# Reading a Binder Interface, Swap by Swap

The target is a YdhG-like domain-containing protein from Alphaproteobacteria; the sequence shown may be one domain of it. The binder is a 90-residue minibinder.

Target sequence: MSDVQAYLDALPSVTRDSIDALRSIVKAAGPDLHESIKWNAPSFALDCEDRITLGVERKGGVRAVLHRGSKRVEDHFTFDDPDGLAKWPSPDRGVLIFADASAVNANRQSLKILFTRWLEATH

Starting binder: SLNKKEQKKLKKVAKAAEKFIKKNYPHSKFEVFLVEDLIFIDLYASDDPKSKVPGMPIVISYDQIEEELKGGDYEKFLKKVFEKYEKSNQ

Computed backbone of the complex, before any changes:
């Protein structure tokens, strides 16, 4: 049993459905991503650097964090979020928060586009 | 969403976290962000090749603060939070 499957099996079913909804979109956006459990949640790496890290909220919600890994990168990176799906505390850190699986799935196509563009921009 | 009193407490914990990091991880760069009811902490891997501090993206929620910060002991609370993330990254 993989560490990812063990993590999912330990979640309450409602929380698991929500995190699985996000996972399915991320996998569709980046079929070559490596998934592992880091920082108590599924994290997706491109070329050995994490790019999308999920999280579980205490009240059953879920989040996705778009970031450029564990080492600070000094450059003039920019990224456009035209649909305003995330909050951007910095140019290379986007935070998406969803109450449940239904909220995730209501944005499925827009999220797939955003994640695909993110992975392309940070390749 | 947080009322004014709750937002002030979130900001106070975020400020305590900055102080805690400067004391306990003095060779690491970091950033602290407030997003809604969350404190996001990017503790970056140290540039010093002799340092063993890994990168850690830490999240602290207002609900966690309400449940776990007892008696205003910010240092004890933050120590437990950071230790949990260190273990989960190993």
């Amino acid at each position: 049993m993989s560490d990812v499957q063990a993590y999912l099996d330990a979640l309450p079913s409602v929380t698991r459905d929500s995190i699985d909804a996000l996972r399915s979109i991320v996998k569709a956006a980046g079929p070559d991503l490596h998934e592992s459990i880091k920082w108590n949640a599924p994290s997706f790496a491109l070329d050995c650097e994490d790019r999308i890290t999920l999280g579980v909220e205490r009240k059953g919600g879920v989040r996705a964090v778009l970031h450029r890994g564990s080492k600070r990168v000094e450059d003039h990176f920019t990224f456009d979020d035209p649909d305003g799906l995330a909050k951007w505390p910095s140019p290379d850190r986007g935070v998406l928060i969803f109450a449940d699986a239904s909220a995730v799935n209501a944005n499925r196509q827009s999220l797939k586009i955003l994640f695909t563009r993110w992975l392309e921009a940070t390749h | 969403s947080l009322n004014k009193k709750e937002q002030k407490k979130l900001k106070k914990v975020a400020k305590a976290a900055e102080k805690f990091i400067k004391k306990n991880y003095p060779h690491s760069k970091f950033e602290v962000f407030l997003v809604e009811d969350l404190i996001f902490i990017d503790l970056y891997a140290s540039d010093d090749p002799k340092s063993k501090v890994p990168g850690m993206p830490i999240v602290i929620s207002y609900d966690q603060i309400e449940e776990e910060l007892k008696g205003g002991d910010y240092e004890k609370f933050l120590k437990k939070v950071f230790e949990k993330y260190e273990k989960s990254n190993q």

Every structure here is a computed model, and every effect on binding comes from a computed interface score, not from an experiment.

The target site is a patch of strands and loops rich in positive charge: R58, K59, R63, K71, R72, K87 and R93. Among these lie greasy or aromatic surfaces, namely W39, V65, P89, V95 and I97, and one notable acid, E57. The starting binder meets the patch with F33, V35 and F40 on its strands, Y44 and A45 in a loop, P57 and V59 on a third strand, and acids on helix 2 facing R58. Y85 and N89 on helix 3 sit against W39.

Each trial makes one or two swaps in the current lead, the best design so far. A swap is carried forward only if the new design is predicted to be better. Try to guess each outcome before reading on.

## 1. P to L at position 57

Position 57 lies on the binder's third strand, where P57 rests against the target's W39. The swap puts a longer, flexible greasy side chain in its place.

If L replaces P here, binding to the target is predicted to improve, and the new design becomes the current lead. L57 still touches W39 and now also reaches T53 and V65, while the backbone of the binder's G55 gains an H-bond to W39. The likely reason is the larger nonpolar contact.

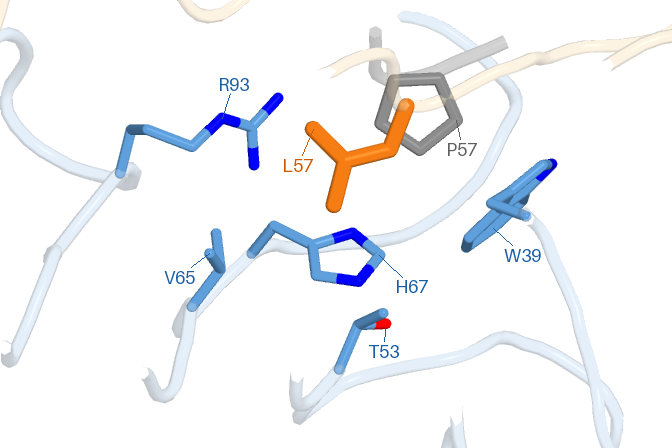
Close-up of P57L, with the old side chain gray, the new one orange and target residues W39, T53, V65, H67 and R93 blue. Here and below, any dashes link polar atoms that lie close in one sampled model; some don't hold up in repeat predictions, and the text doesn't count them.

## 2. E to D at position 36, L to Y at position 57

E36, in a binder loop, forms a salt bridge with the target's K87 and touches I97. L57 covers W39, T53 and V65. One swap shortens an acid; the other trades a greasy chain for an aromatic ring with a hydroxyl.

Once both swaps are made, the binder is predicted to grip the target more loosely than the current lead does, so the lead stays. D36 keeps the salt bridge but loses I97, and Y57 keeps only W39. Elsewhere, the binder's F40 loses V65 and Y44 loses an H-bond to R93. Reduced nonpolar contact probably contributes, though the pair leaves the blame unassigned.

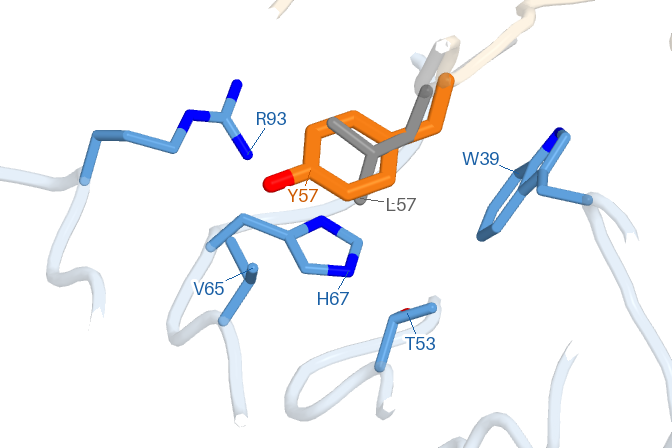
Close-up of L57Y, with target residues W39, T53, V65, H67 and R93.

## 3. K to P at position 29, L to H at position 57

K29, in a binder loop, forms a salt bridge with the target's E74. L57 again covers W39, T53 and V65. The swaps remove a charge at 29 and bring a polar ring to 57.

Carrying both swaps, the binder is predicted to bind about like the current lead, which stays. P29 now touches R72, but the binder's E31 loses its salt bridge with that residue. H57 keeps W39 and makes H-bonds to R93 and to the backbone of G69. These polar contacts may make up for the lost greasy ones.

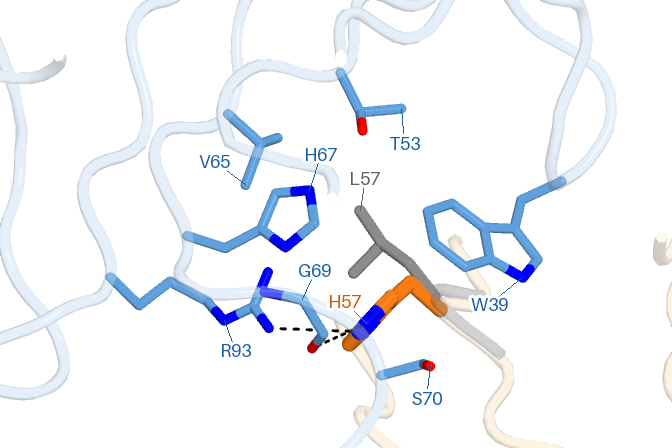
Close-up of L57H, with target residues W39, T53, V65, H67, G69, S70 and R93.

## 4. K to P at position 29, L to K at position 57

The same swap at 29 returns, again giving up the salt bridge with E74. This time L57, with its contacts to W39, T53 and V65, becomes a positively charged lysine.

Summary for this pair: a neutral change, by prediction, and the current lead stays. K57 touches W39 and H67 and H-bonds to the backbone of G69, but its charge sits close to that of R93. The binder's Y44 loses its H-bond to R93, and D63 its salt bridge with K59. Perhaps the new H-bond offsets the awkward charge.

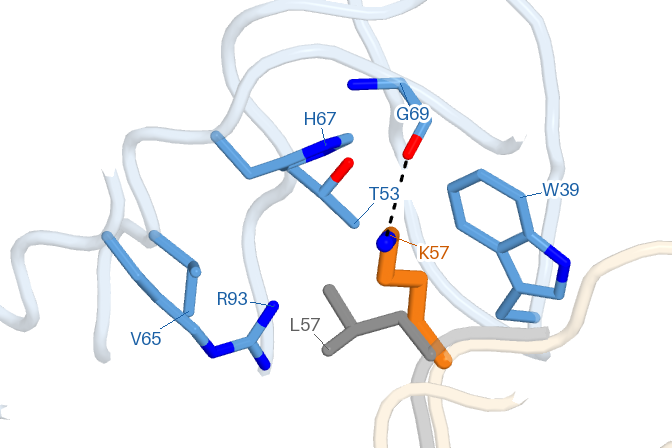
Close-up of L57K, with target residues W39, T53, V65, H67, G69 and R93.

## 5. E to R at position 36, Y to W at position 44

E36 holds its salt bridge with K87 and its contact with I97. Y44, in a binder loop, lies against K71 and R72 and H-bonds to R93. One swap reverses a charge; the other exchanges one aromatic for a larger one.

The pair on the target: a probable wash, as computed, so the current lead stays. R36 keeps I97 but gives up the salt bridge. W44 keeps K71 and R72 without the H-bond to R93. An aromatic ring at 44 may be what matters most there.

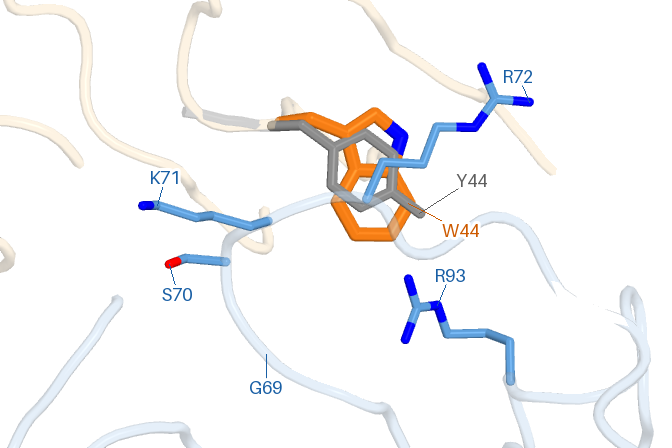
Close-up of Y44W, with target residues G69, S70, K71, R72 and R93.

## 6. E to D at position 36, E to I at position 68

The shorter acid at 36 returns, starting from E36's contacts with K87 and I97. On helix 2, E68 forms a salt bridge with the target's R58, and the second swap replaces it with a greasy residue.

If both swaps are made, predicted binding is likely to be comparable, and the current lead stays. D36 keeps its salt bridge with K87. I68 settles on nothing in the target, while D63 loses its salt bridge with K59 and Q64 its contact with R58. The binder's E67 also faces R58, which may make E68 partly redundant.

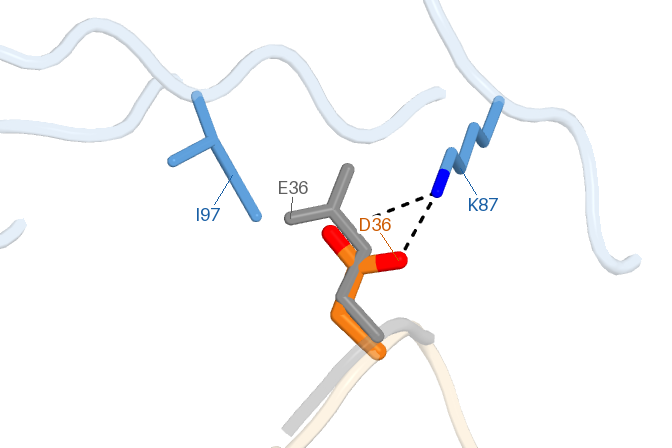
Close-up of E36D, with target residues K87 and I97.

## 7. G to P at position 55, S to E at position 61

G55, in the loop before the third strand, offers a backbone H-bond to W39. S61, at the far end of that strand, makes only slight contact with the target's E57 and R58. The swaps bring a rigid residue to 55 and an acid to 61.

If both are introduced, binding to the target is predicted to improve, and both join the current lead. P55 keeps the backbone H-bond and also touches S70. E61 lies against E57 and R58 and H-bonds to the backbone of R58, despite the like charge of E57. The added contacts probably help, but the trial cannot divide the gain between the swaps.

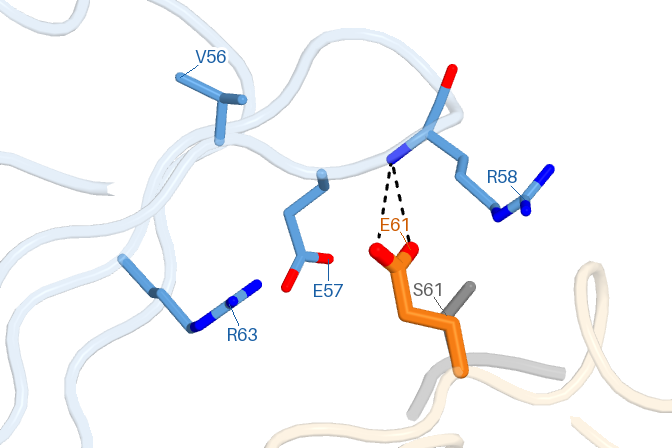
Close-up of S61E, with target residues V56, E57, R58 and R63.

## 8. Q to T at position 64

Q64, on helix 2 of the binder, lies against the target's R58. The swap leaves a shorter polar side chain.

Once it is made, the binder is predicted to grip the target about as tightly as the current lead does, and the lead stays. T64 makes an H-bond to R58 in place of the broader contact. One polar interaction seems to stand in for the other.

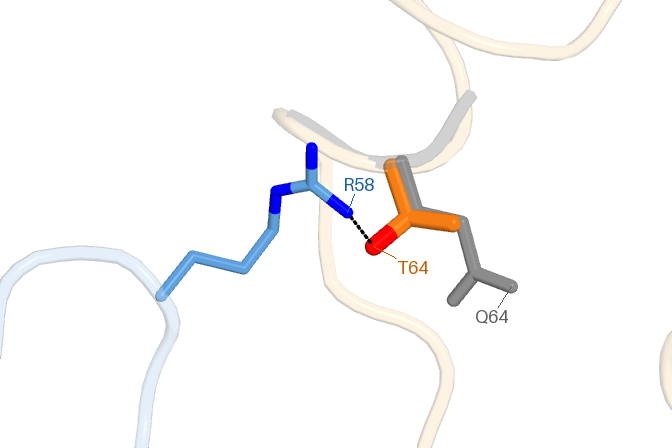
Close-up of Q64T, with target residue R58.

## 9. E to D at position 36, Q to T at position 64

Two familiar swaps now come together. E36 pairs with K87 and touches I97; Q64 lies against R58.

Carrying both, the binder is predicted to bind like the current lead, which stays. D36 keeps K87, and T64 H-bonds to R58. The binder's E31 gains contact with R72, and Y44 with S70. The likely reason for so little change is that both swaps preserve the local chemistry: acid for acid, polar for polar.

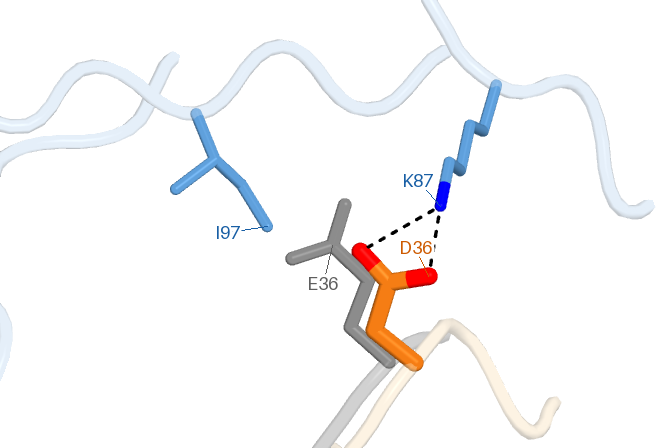
Close-up of E36D, with target residues K87 and I97.

## 10. E to D at position 36

Here the swap at 36 stands alone. E36 has its salt bridge with K87 and its contact with I97.

Summary for E to D at position 36: a predicted neutral change, and the current lead stays. D36 holds the salt bridge and loses I97. The retained charge may be enough, and the contact with I97 appears to add little.

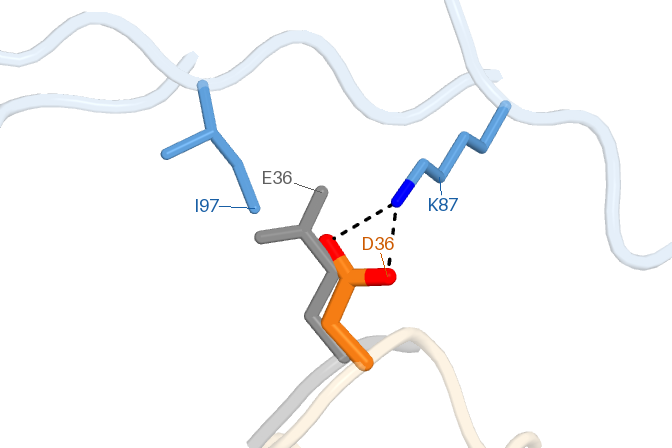
Close-up of E36D as a single swap, with target residues K87 and I97.

## 11. F to V at position 33, A to Y at position 45

F33, on the binder's first strand, covers P89, S90 and R93. A45, in the loop beside Y44, shares a backbone-to-backbone H-bond with S70. The swaps shrink the first side chain and greatly enlarge the second.

The pair on the target: probable severe impairment, as computed, so the current lead stays. V33 touches only P89. Y45 keeps the backbone H-bond and adds contact with S70 and K71, while E31 comes near the like-charged D92. Losing the large aromatic at 33 is a plausible cause, but the swap at 45 is not ruled out.

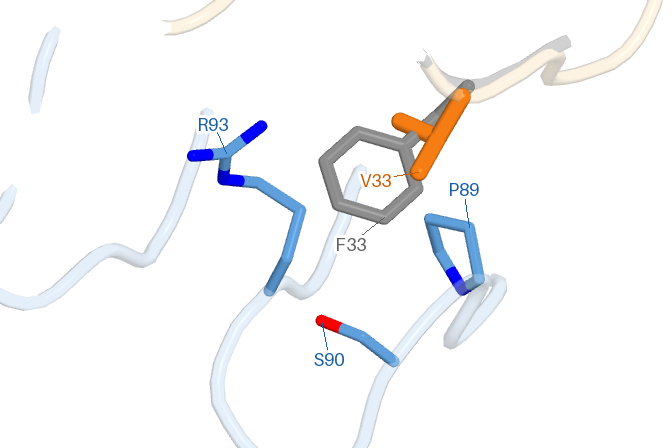
Close-up of F33V, with target residues P89, S90 and R93.

## 12. Y to Q at position 44, K to Y at position 84

Y44 lies against K71 and R72. K84, on helix 3, has only marginal contact with N40. One swap removes an aromatic ring and the other adds one.

If both are made, predicted binding is likely to be poorer, and the current lead stays. Q44 keeps R72 but loses K71, while Y84 now rests on N40. The missing ring at 44 may outweigh the new one at 84, though the two are not tested apart.

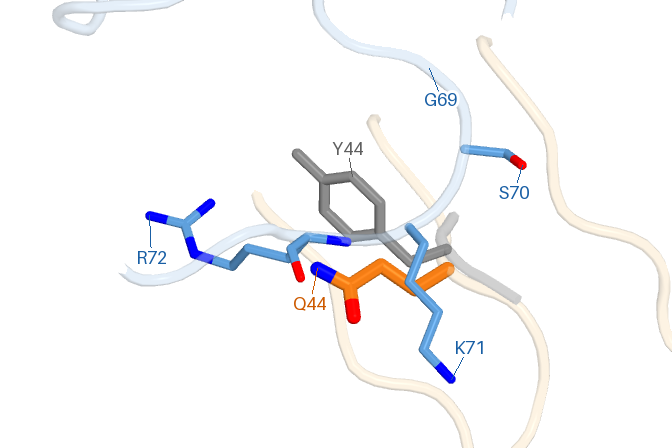
Close-up of Y44Q, with target residues G69, S70, K71 and R72.

## 13. Y to P at position 44, Y to K at position 85

Y44 again covers K71 and R72. Y85, on helix 3, lies against the target's W39. Both swaps remove an aromatic side chain.

If they are introduced together, binding to the target is predicted to weaken greatly, so the current lead stays. P44 has only faint contact with S70 and R72, and K85 H-bonds to the backbone of W39. K29 and E31 gain contacts with R72, but F40 loses R63 and L57 loses H67. The loss of two aromatic surfaces is the likely reason, with their shares unknown.

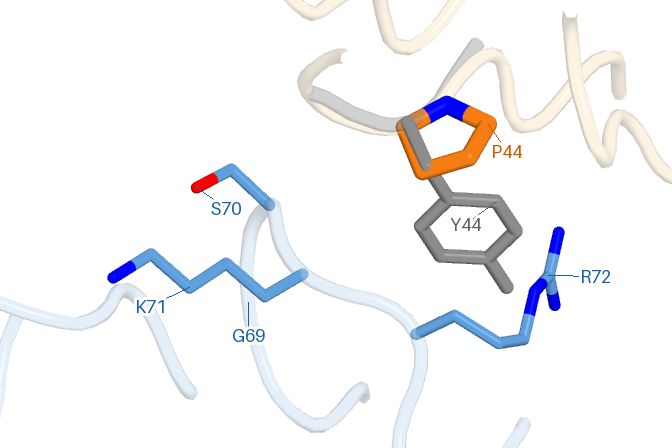
Close-up of Y44P, with target residues G69, S70, K71 and R72.

## 14. P to F at position 55, D to M at position 63

P55 touches S70 and offers its backbone H-bond to W39. D63, on helix 2, forms a salt bridge with K59. The swaps bring a bulky ring to 55 and an uncharged chain to 63.

Once both are made, the binder is predicted to grip the target far more loosely than the current lead does, and the lead stays. Neither new side chain can be placed reliably in the model, so the contacts do not explain the drop. Losing the K59 salt bridge is not an obvious answer, since it also disappears in trials 4 and 6 without a predicted penalty.

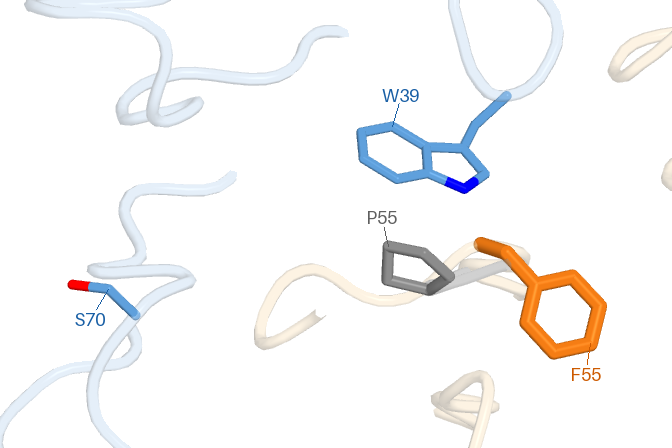
Close-up of P55F, with target residues W39 and S70.

## 15. A to K at position 45, E to N at position 61

A45 shares its backbone H-bond with S70. E61 lies against E57 and R58 and H-bonds to the backbone of R58. The swaps add a positive charge at 45 and remove a negative one at 61.

Carrying both, the binder is predicted to bind far worse than the current lead, which stays. K45 finds no lasting contact, and N61 only brushes E57 and R58. The binder's S46 and D48 gain backbone H-bonds to R72, and D63 gains contact with R58, but F33 loses R93 and Y44 loses K71. A lysine near the target's K71 and R72 may be unwelcome, though the swap at 61 could also contribute.

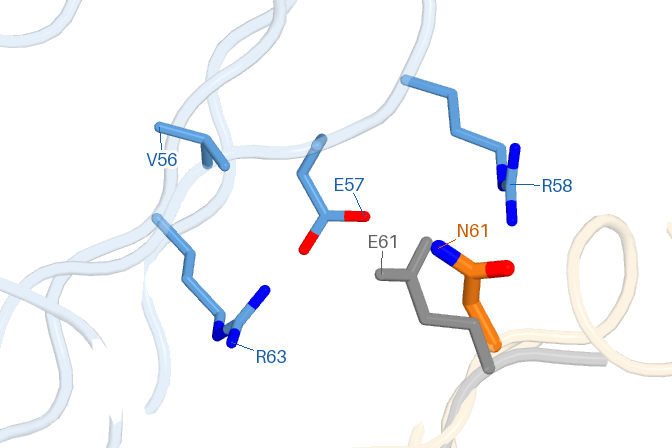
Close-up of E61N, with target residues V56, E57, R58 and R63.

## 16. L to M at position 57, E to S at position 61

In the current lead, L57 touches W39, T53 and H67, and E61 holds its contacts with E57 and R58. The swaps exchange one greasy chain for another and replace the acid with a small polar residue.

Summary for the pair: a predicted setback, and the current lead stays. M57 touches W39, T53 and V65, while S61 has little more than a glancing contact with R58. The lost H-bond at 61 may matter, but the swap at 57 remains a possible contributor.

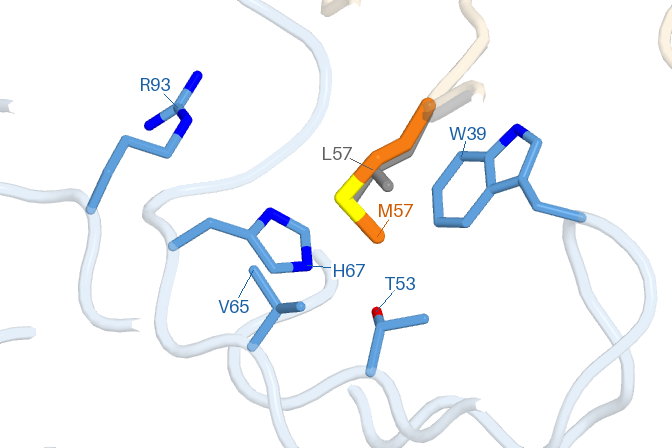
Close-up of L57M, with target residues W39, T53, V65, H67 and R93.

## 17. L to R at position 57, E to Y at position 61

L57 and E61 start from the same contacts as in the previous trial. Now 57 receives a long positive side chain and 61 an aromatic one.

The pair on the target: probable severe impairment, as computed, and the current lead stays. R57 touches W39 and V65, makes a backbone H-bond to N40 and sits near the like-charged R93. Y61 keeps E57 and R58 and adds an H-bond to R63. Y44, P55 and D63 gain contacts, but V35 loses V95, F40 loses V65, and P55 loses its backbone H-bond to W39. Those losses may contribute; charge near R93 is not a full answer, because K57 has the same problem in trial 4 without a predicted loss.

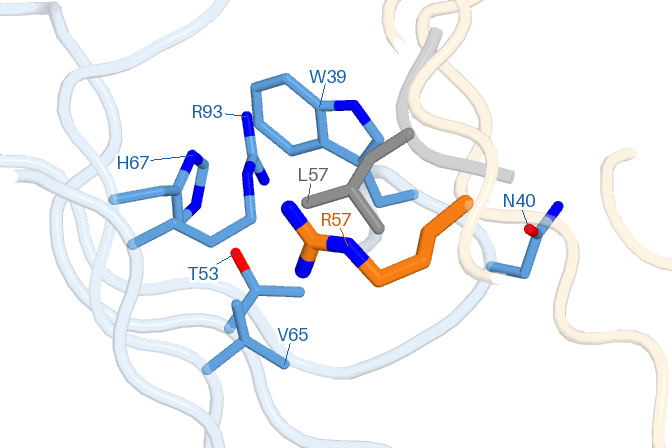
Close-up of L57R, with target residues W39, N40, T53, V65, H67 and R93.

## The best design

The overall best is the design from trial 7, carrying L57, P55 and E61. It is predicted to bind far better than the starting binder, and its modelled interface is confident.

Final binder: SLNKKEQKKLKKVAKAAEKFIKKNYPHSKFEVFLVEDLIFIDLYASDDPKSKVPPMLIVIEYDQIEEELKGGDYEKFLKKVFEKYEKSNQ

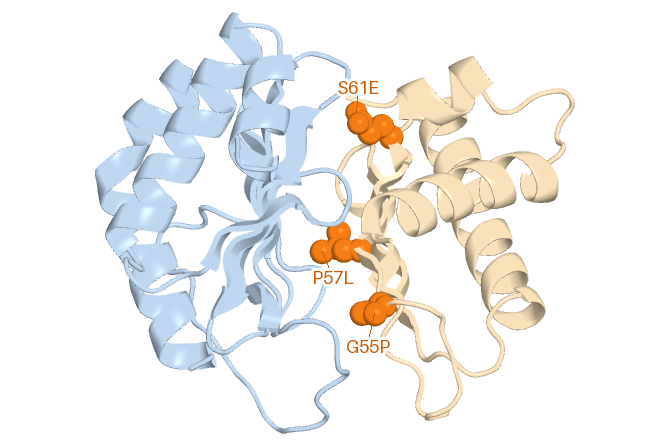
The whole final complex, with the target pale blue, the binder pale orange and the side chains that differ from the start shown as orange spheres.

## What this target wants from a binder

The predictions favor a binder that covers the greasy and aromatic surfaces while placing acids among the target's many positive charges.

At 57, leucine is favored over proline, the one comparison there made alone. H and K look comparable when paired with a swap at 29, so the position is not strictly greasy; Y, M and R appear only in poorer pairs. At 55 and 61, proline and glutamate arrive together in a better design, and their separate worth is unknown. Pairs that replace either one fare worse, but always alongside another swap.

Aromatic side chains look valuable at 44, where W is tolerated and pairs containing Q or P do worse. F33 and Y85 probably deserve the same care, each on the evidence of one paired trial. V35, F40 and V59 fill out the greasy contact in the model but are never swapped.

Among the acids, D42 faces R93 and E67 faces R58, both untested. Position 36 is forgiving: D alone is neutral, and even R causes no predicted loss beside W44. T is equally acceptable at 64.

The main things to avoid are trimming the aromatic contacts and adding positive charge at 45, with the caution that the evidence for both comes from paired swaps.